Redesigning a minibinder against RlmH, one trial at a time

The target is ribosomal RNA large subunit methyltransferase H (RlmH) from Alphaproteobacteria, an enzyme that methylates 23S ribosomal RNA. The binder is a 63-residue minibinder. Every structure and outcome described here was computed, not measured in an experiment.

Target sequence: MKYNIYAIGNMRRSPEAEIFLKYSKRIKNIEFFEYVSNFDEKNKKINDESKKLLSMIKNNGKKILLDEKGKILSSFEFSKLISDWRNHGHNIINFLIGGADGVNENISKNVDLTISLSNMTFPHMIARIVLVEQIYRSETIINNHPYHKI
Starting design: QEEEVEIPFTSVEEAMYLYFALAAAAAESGRDYLVRFRTFEDDDGEQQYSVIFPASALPLLQQ

The two are predicted to dock like this:
């Protein structure tokens, strides 16, 4: 499985970035893409960011938008989603993370699934950490040997 | 399609430090340089790290 993460905002050197790296380095095949809009006006900025998130995707992989209004999955449900897509020949997953003010309605119409990491609101860097931790966790669930016959 | 440069690293920390520096410089330039970071497992099963950027961004490394 190839994982791509398209995010609004630049990751800076920080304790949060070190945690992000700790999980990301253990994922066999992941790529990160960042974009910062030059628009100051909120609506123009959101539209530019939303358009860029979609246009950065240069593959036919599945698209998952991370949005607070999305479907909440357990770690098991998330791993099952990845496993089921892999078993149906979908070998690329593209995650989209908007900026602080969210995304426009057009992006929601152009993705395969919208999920939420929690009912809680997270700072943007924390959301990235949670995502890569859950991707890593899902890979360990999918690729682990059966340890028992239950 | 613009030509891309890929710089490989054996250290994830070194790769990410270059990534942070290039992404910040690209944003300050006002140009839409797409700077990427990736992990992959090579043919020998060893984890590798790369920073990928358009060849037009090479002058940003001279700062």
């Amino acid at each position: 499985m190839k994982y791509n993460i398209y995010a609004i905002g630049n990751m800076r050197r920080s304790p949060e970035a070190e945690i992000f790296l700790k999980y990301s380095k253990r994922i066999k095949n992941i790529e990160f893409f960042e974009y910062v809009s030059n628009f100051d006006e909120k609506n123009k900025k959101i539209n530019d960011e939303s358009k860029k998130l979609l246009s950065m995707i240069k593959n036919n992989g599945k698209k998952i938008l991370l949005d607070e209004k999305g479907k909440i999955l357990s770690s098991f449900e998330f791993s099952k989603l990845i496993s089921d897509w892999r078993n149906h020949g979908h070998n690329i997953i593209n995650f989209l993370i908007g900026g602080a003010d969210g995304v426009n309605e057009n992006i929601s119409k152009n993705v395969d699934l919208t999920i939420s990491l929690s009912n809680m609101t997270f700072p943007h860097m924390i959301a990235r950490i949670v995502l890569v931790e859950q991707i890593y966790r899902s890979e360990t669930i999918i690729n682990n040997h059966p340890y028992h016959k239950i | 399609q613009e030509e891309e440069v890929e710089i490989p690293f054996t250290s994830v920390e070194e790769a990410m430090y270059l990534y942070f520096a290039l992404a910040a410089a690209a944003a300050e330039s006002g140009r839409d340089y797409l700077v990427r970071f990736r992990t992959f497992e090579d043919d020998d099963g060893e984890q590798q790290y790369s920073v990928i950027f358009p060849a037009s961004a090479l002058p940003l490394l001279q700062q």

The starting design sat on the target with two main elements. Its strand 2 ran beside the target strand N29 to V36, with backbone hydrogen bonds to the target's K28, I30 and F32. Binder R36 formed a salt bridge with target E31, and binder L34 and F37 packed on hydrophobic target residues. The binder's helix 1 covered the target's loop N10 to R13 and the helix after it, using M16, Y17, Y19 and F20. Strand 3 added Y49 and Q47 near the target's K25. Each trial below was compared with the current lead, which changed only when a variant beat it.

Trial 1 was Y49→W, on strand 3. It was predicted to impair binding, and the starting design stayed the current lead. Y49 had packed its aromatic ring on target K25. With W49 the model no longer settled on a reliable placement, so there were no new contacts to read. Tryptophan is bulkier than tyrosine, and that extra size may have been hard to fit here.

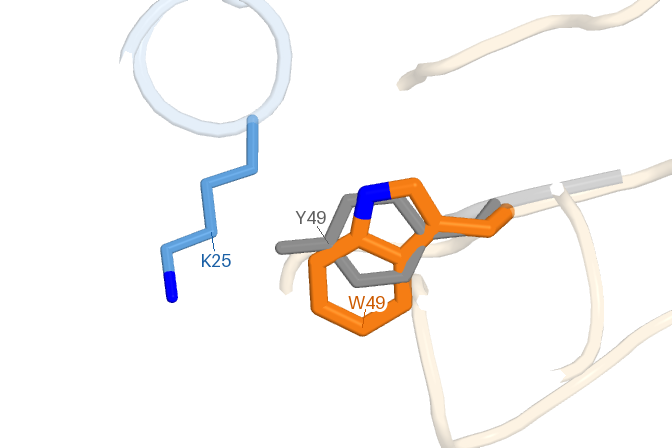
Close-up of Y49→W beside target K25, with the old side chain in gray, the new one in orange and the target in blue. Dashes in these pictures mark polar contacts in a single prediction; the text follows the consensus of the predictions, so the two can differ.

Trial 2 was F40→Y, on strand 2. Predicted binding was about the same, so the mutation was not carried forward. Residue 40 met target K28 through a backbone-to-backbone hydrogen bond, which either side chain allows, and that bond survived. Binder Q47 also gained a hydrogen bond to the backbone of K28, with no visible benefit. The added hydroxyl probably mattered little because the side chain itself made no listed contact.

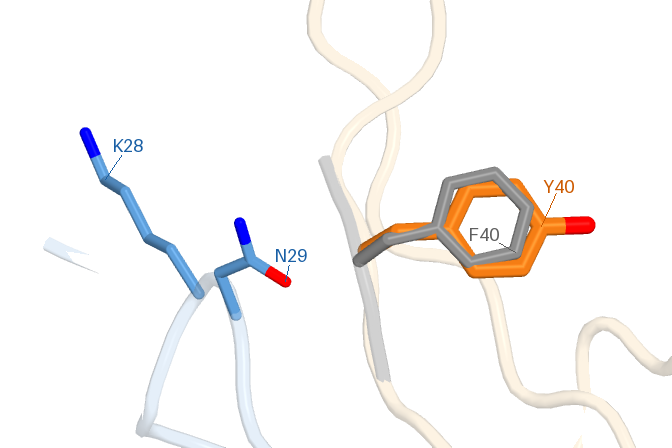
Close-up of F40→Y near target K28 and N29.

Trial 3 was Y17→E/T39→W, one mutation on helix 1 and one on strand 2. The pair outperformed the current lead in silico by a large margin and became the new lead. Y17 had packed on target R13, while E17 formed a salt bridge with it, a natural match of opposite charges. T39 had hydrogen-bonded to the backbone of target I27 and I30. W39 gave those up, but it packed on S24, I30 and F32, hydrogen-bonded to S24 and kept the backbone pairing with I30. Some contacts elsewhere were lost, including the salt bridge from binder D32 to target K52. Since the two mutations arrived together, this trial can't say how much each contributed.

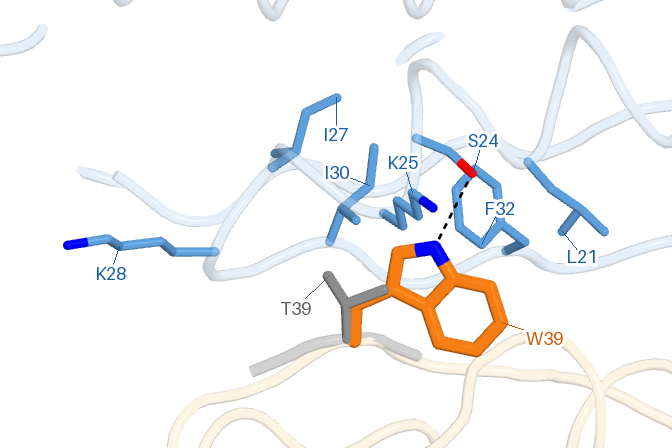
Close-up of T39→W among target residues S24, I30 and F32, with L21, K25, I27 and K28 nearby.

Trial 4 was F37→M/Y49→W, on strands 2 and 3. Predicted binding was far weaker, and the current lead stood. F37 had been packing on target M11, F20 and F32, and Y49 on K25. The variant gave no dependable pose, so neither new side chain could be assigned contacts. Replacing an aromatic ring with flexible methionine may have hurt at 37, but Y49→W had already done poorly in the starting design, and the pair can't be separated here.

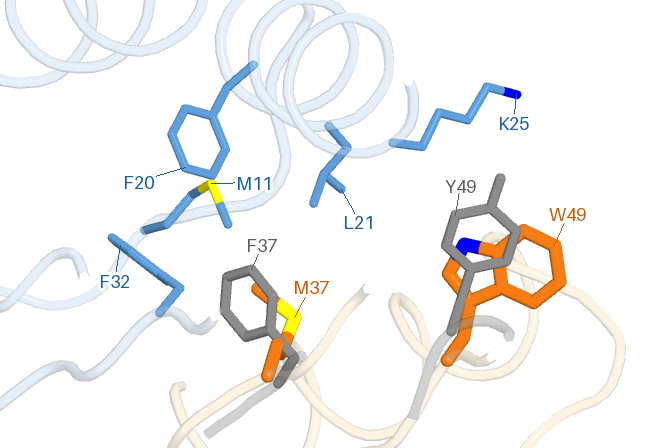
Close-up of F37→M and Y49→W, with target M11, F20, L21, K25 and F32.

Trial 5 was M16→Y, on helix 1. It was predicted to impair binding severely and was dropped. M16 had packed on target L21, a purely hydrophobic contact. With Y16 the predicted placement became unreliable. Tyrosine brings both a rigid ring and a polar hydroxyl to a greasy spot, and either could be the problem.

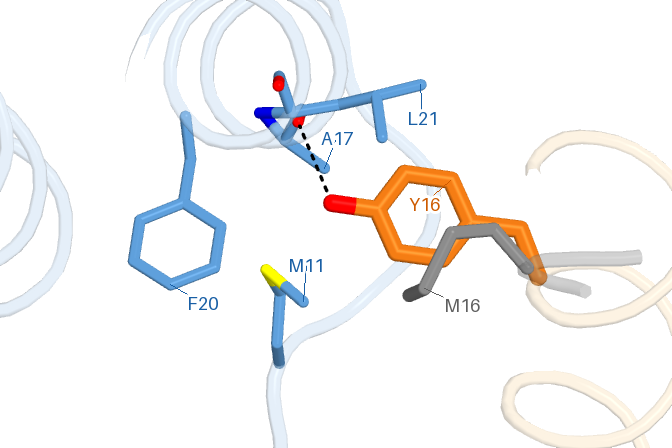
Close-up of M16→Y near target M11, A17, F20 and L21.

Trial 6 was A27→I, toward the end of helix 1. Predicted binding fell sharply, and the current lead was kept. A27 had made no steady contact with the target, so there was no interaction to lose. Even so, the variant had no trustworthy pose. One cautious reading is that the much larger isoleucine did not fit where a small alanine had.

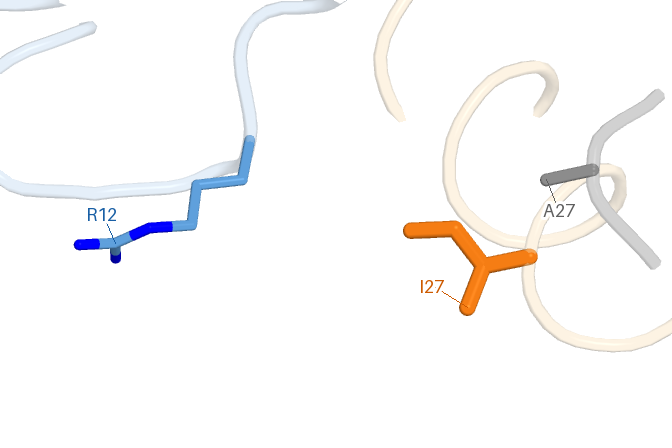
Close-up of A27→I, with target R12 drawn.

Trial 7 was R36→E, on strand 2. The variant underperformed in silico by a wide margin, so R36 stayed. R36 had formed a salt bridge with target E31 and packed on target F33. Glutamate reverses the charge and would set negative against negative at E31, which probably explains much of the loss. The model could not place this variant with confidence either.

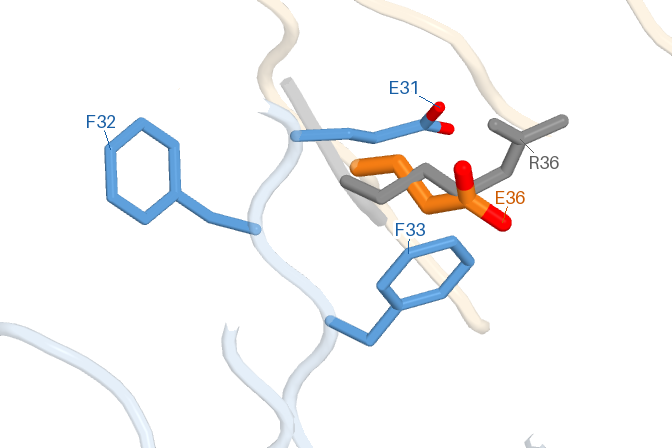
Close-up of R36→E, with the variant laid onto the earlier design's pose, near target E31, F32 and F33.

Trial 8 was W39→T/E41→D, both on strand 2. Predicted binding was much weaker, and neither mutation was kept. The first restored the threonine of the starting design, removing the large ring that had packed on target S24, I30 and F32. E41 had only grazed target K28, so shortening it to aspartate had less to disturb. Loss of the tryptophan's surface is the likelier cause, but the pair was not separated and no firm pose emerged.

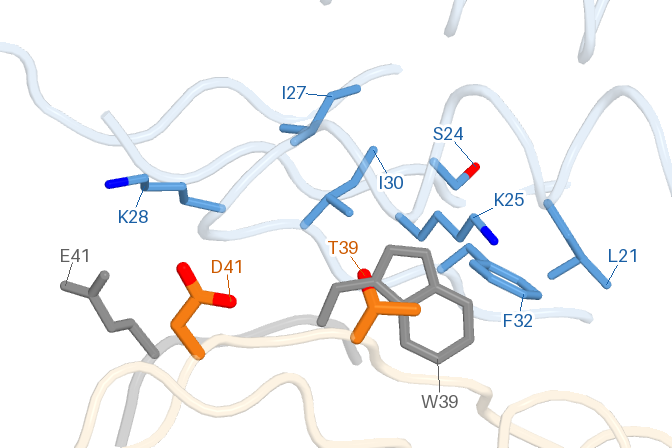
Close-up of W39→T and E41→D, with target L21, S24, K25, I27, K28, I30 and F32.

Trial 9 was Y19→K, on helix 1. It was predicted to improve binding and became the current lead. Y19 had hydrogen-bonded to target E34 and to the backbone of M11, packing on both residues. K19 kept the M11 contacts and turned the E34 interaction into a salt bridge. A positive side chain facing an acidic one is a plausible reason for the gain. It came even though binder Y49 lost its packing on K25 and Q47 its hydrogen bond to the K28 backbone.

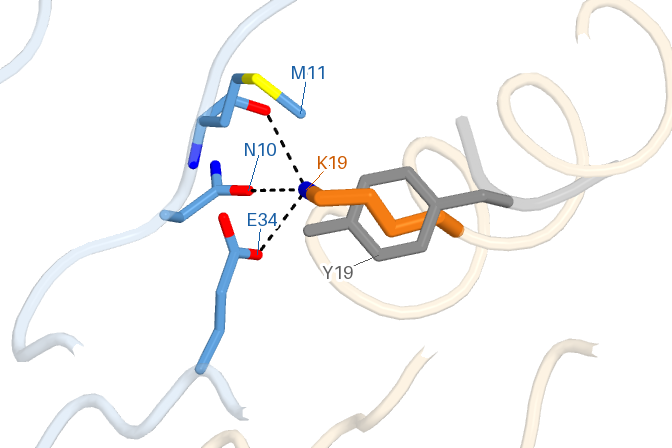
Close-up of Y19→K near target N10, M11 and E34.

Trial 10 was M16→F, a second mutation at this helix 1 position. Predicted binding was weaker, though the drop was smaller than with tyrosine, and M16 remained. F16 still packed on target M11 and L21 and even added F20. Meanwhile binder F37 lost its packing on M11. Phenylalanine is as hydrophobic as the site seems to want, so its rigid, bulky ring may be what suits it less than methionine.

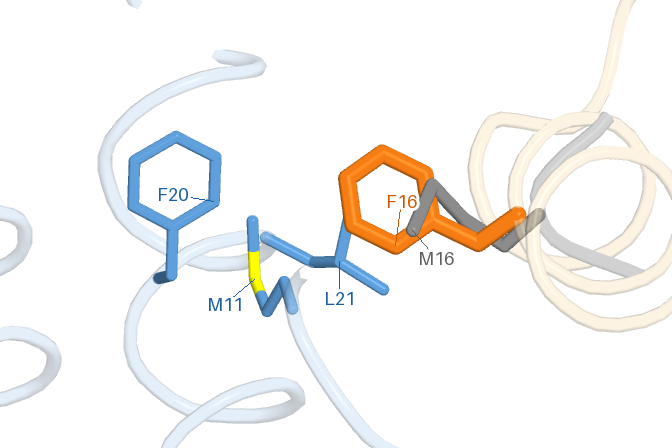
Close-up of M16→F among target M11, F20 and L21.

Trial 11 was L22→V, on helix 1. The variant outperformed the current lead by a large margin in silico and replaced it. Residue 22 touched nothing steadily on the target before or after, so any effect had to be indirect. Binder L34 gained packing on target F33 and E34, and D32 gained packing on S37, while K19 lost its packing on M11 and D32 its hydrogen bond to the N38 backbone. These mixed shifts don't really explain so large a gain.

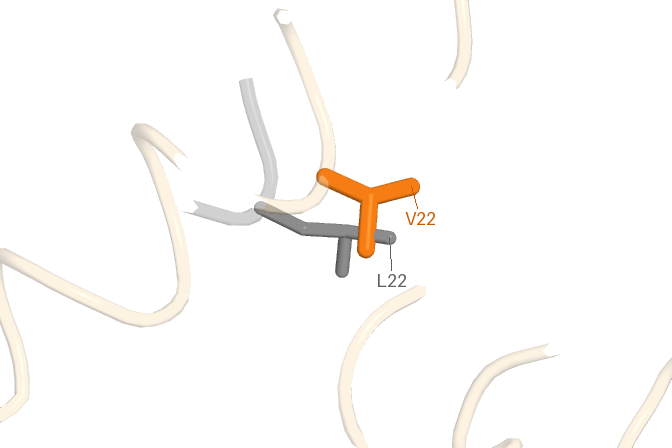
Close-up of L22→V, where no target residue is close enough to be drawn.

Trial 12 was F20→Y/R36→Y, on helix 1 and strand 2. It was predicted to impair binding badly, and the current lead held. Y20 packed on target R12 and R13 just as F20 had. Y36 kept the packing on target F33 but lost the salt bridge with E31, since tyrosine carries no positive charge. That loss is the clearest suspect, though the trial does not isolate it. Binder K19 also lost its hydrogen bond to N10, and L34 its packing on F33.

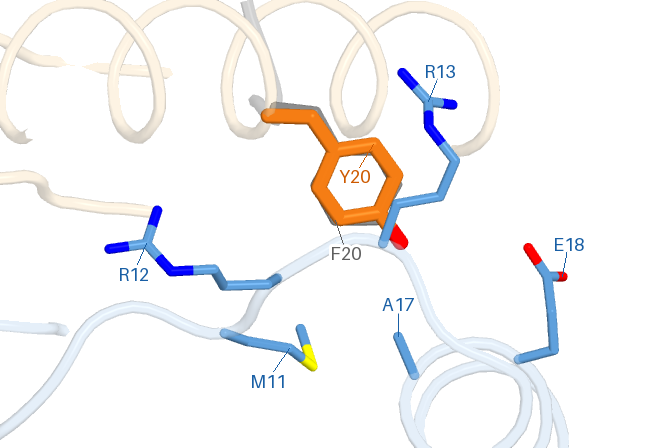
Close-up of F20→Y near target M11, R12, R13, A17 and E18.

Trial 13 was R38→K, on strand 2. Predicted binding was essentially unchanged, so R38 stayed. Both side chains packed on target E31 and both are positively charged, which probably explains why the swap was neutral.

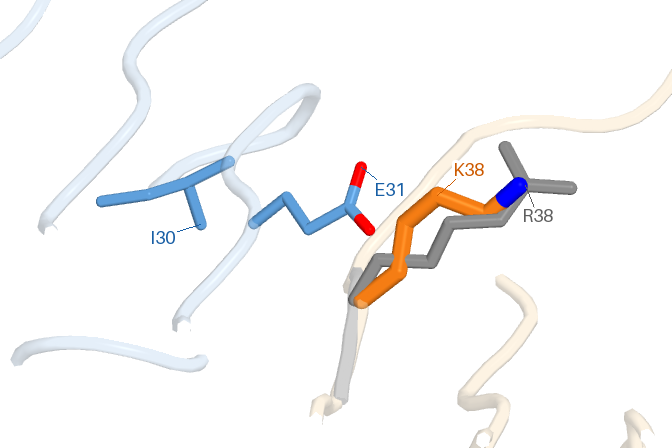
Close-up of R38→K near target I30 and E31.

Trial 14 was R31→L/V35→I, in the loop before strand 2 and on the strand itself. The pair ranked level with the current lead and was not adopted. R31 had only brushed target N38, and L31 touched V36 and N38 just as lightly. Residue 35 kept its backbone pairing with target E34. The backbone of binder G30 and the side chain of D32 each gained a hydrogen bond to N38, yet these additions brought no predicted advantage.

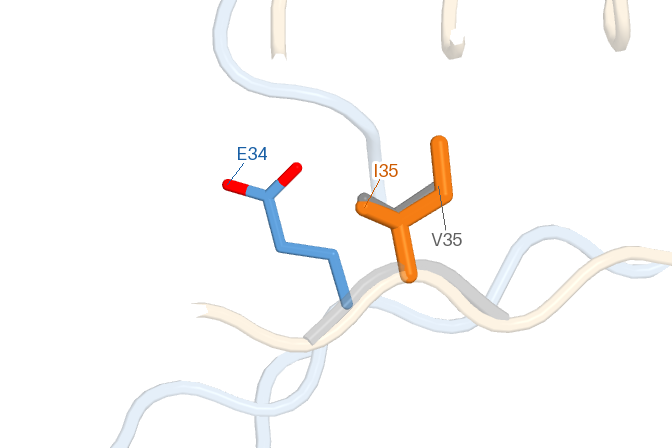
Close-up of V35→I from the double mutant, near target E34.

Trial 15 was V35→I alone. Again predicted binding did not move, and V35 stayed. The backbone hydrogen bonding with target E34 was the only contact listed for this residue, and it was unaffected. Valine and isoleucine are similar hydrophobic side chains, so a neutral result is unsurprising.

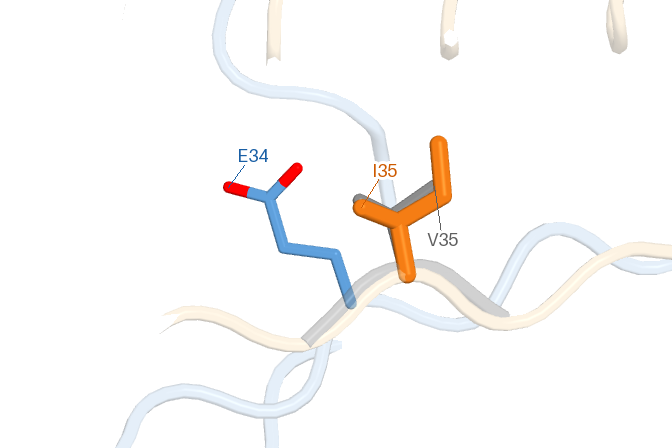
Close-up of V35→I as a single mutation, near target E34.

Trial 16 was W39→I, on strand 2. Predicted binding was weaker, and W39 was retained. I39 still packed on target S24 and I30 and kept the backbone pairing with I30, but the hydrogen bond to S24 and the packing on F32 were gone. Binder K19 also lost its hydrogen bonds to N10 and the M11 backbone. Isoleucine is hydrophobic but smaller, and it has no side-chain group that can hydrogen-bond.

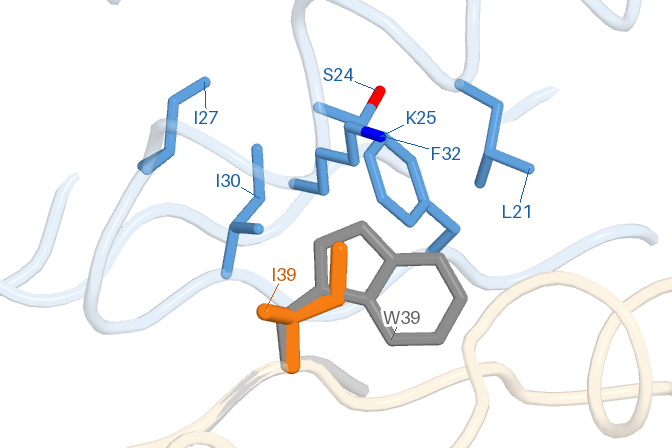
Close-up of W39→I near target L21, S24, K25, I27, I30 and F32.

Trial 17 was K19→Y/W39→I, on helix 1 and strand 2. Predicted binding was far weaker, and the current lead stood. Y19 kept hydrogen bonds to E34 and the M11 backbone, but lost the salt bridge with E34 and the hydrogen bond to N10. I39 again lacked the tryptophan's contacts with F32 and its hydrogen bond to S24. Both changes reversed side chains favored in earlier comparisons, which fits the larger drop.

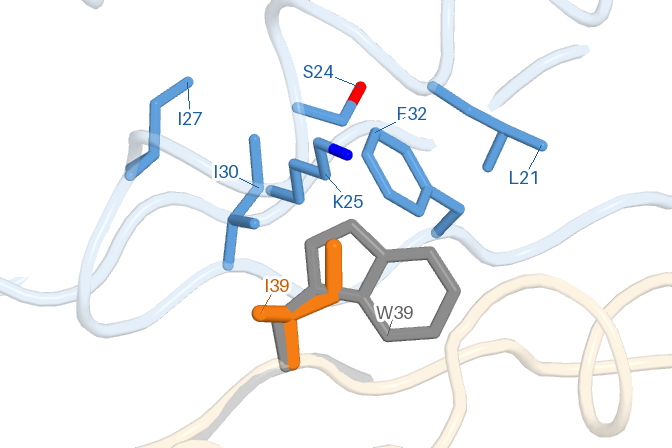
Close-up of W39→I from the double mutant, near target L21, S24, K25, I27, I30 and F32.

The best design overall was therefore the lead set in trial 11, carrying Y17→E, T39→W, Y19→K and L22→V. It was predicted to bind far better than the starting design, with a confident modelled interface.

Final design: QEEEVEIPFTSVEEAMELKFAVAAAAAESGRDYLVRFRWFEDDDGEQQYSVIFPASALPLLQQ

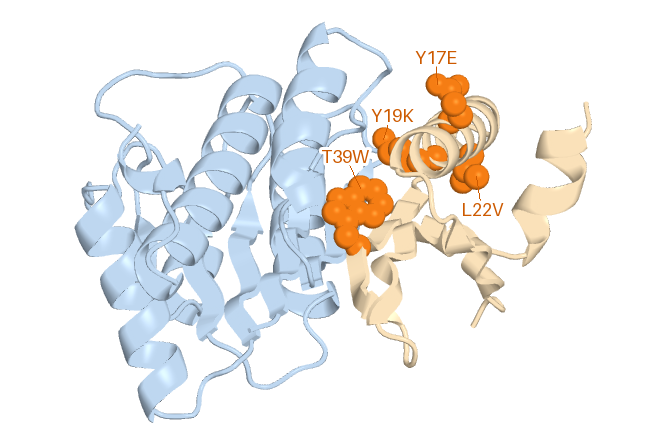
The whole final complex, with the target in pale blue, the binder in pale orange and the side chains that differ from the start as orange spheres.

What the predictions favor against this target is a strand paired with the target's N29 to V36 and a helix over its M11 to L21 region. On the strand, position 39 carries much of the interface. It wants a large aromatic that can also hydrogen-bond: tryptophan beat isoleucine directly, while the comparisons with threonine always included a second mutation. Position 36 wants a positive charge for target E31. Glutamate failed there alone, and tyrosine failed alongside another change. Position 38 also faces E31 and accepted arginine or lysine equally. Phenylalanine at 37 looks worth keeping, though methionine was only tried together with Y49→W.

On the helix, position 19 favors lysine, which pairs with target E34. Position 16 favors flexible, hydrophobic methionine over either aromatic tried. Glutamate at 17 suits target R13 by charge, but it was never tested alone.

Away from direct contact, small changes can still matter: valine helped at 22 and isoleucine hurt at 27, for reasons the contacts leave open. Positions 35 and 40, which meet the target through their backbones, tolerated the conservative swaps tried. The predictions advise against putting negative charge opposite E31, trimming the side chain at 39, placing a bulky residue at 27, or using tryptophan at 49, which did worse alone in the starting design.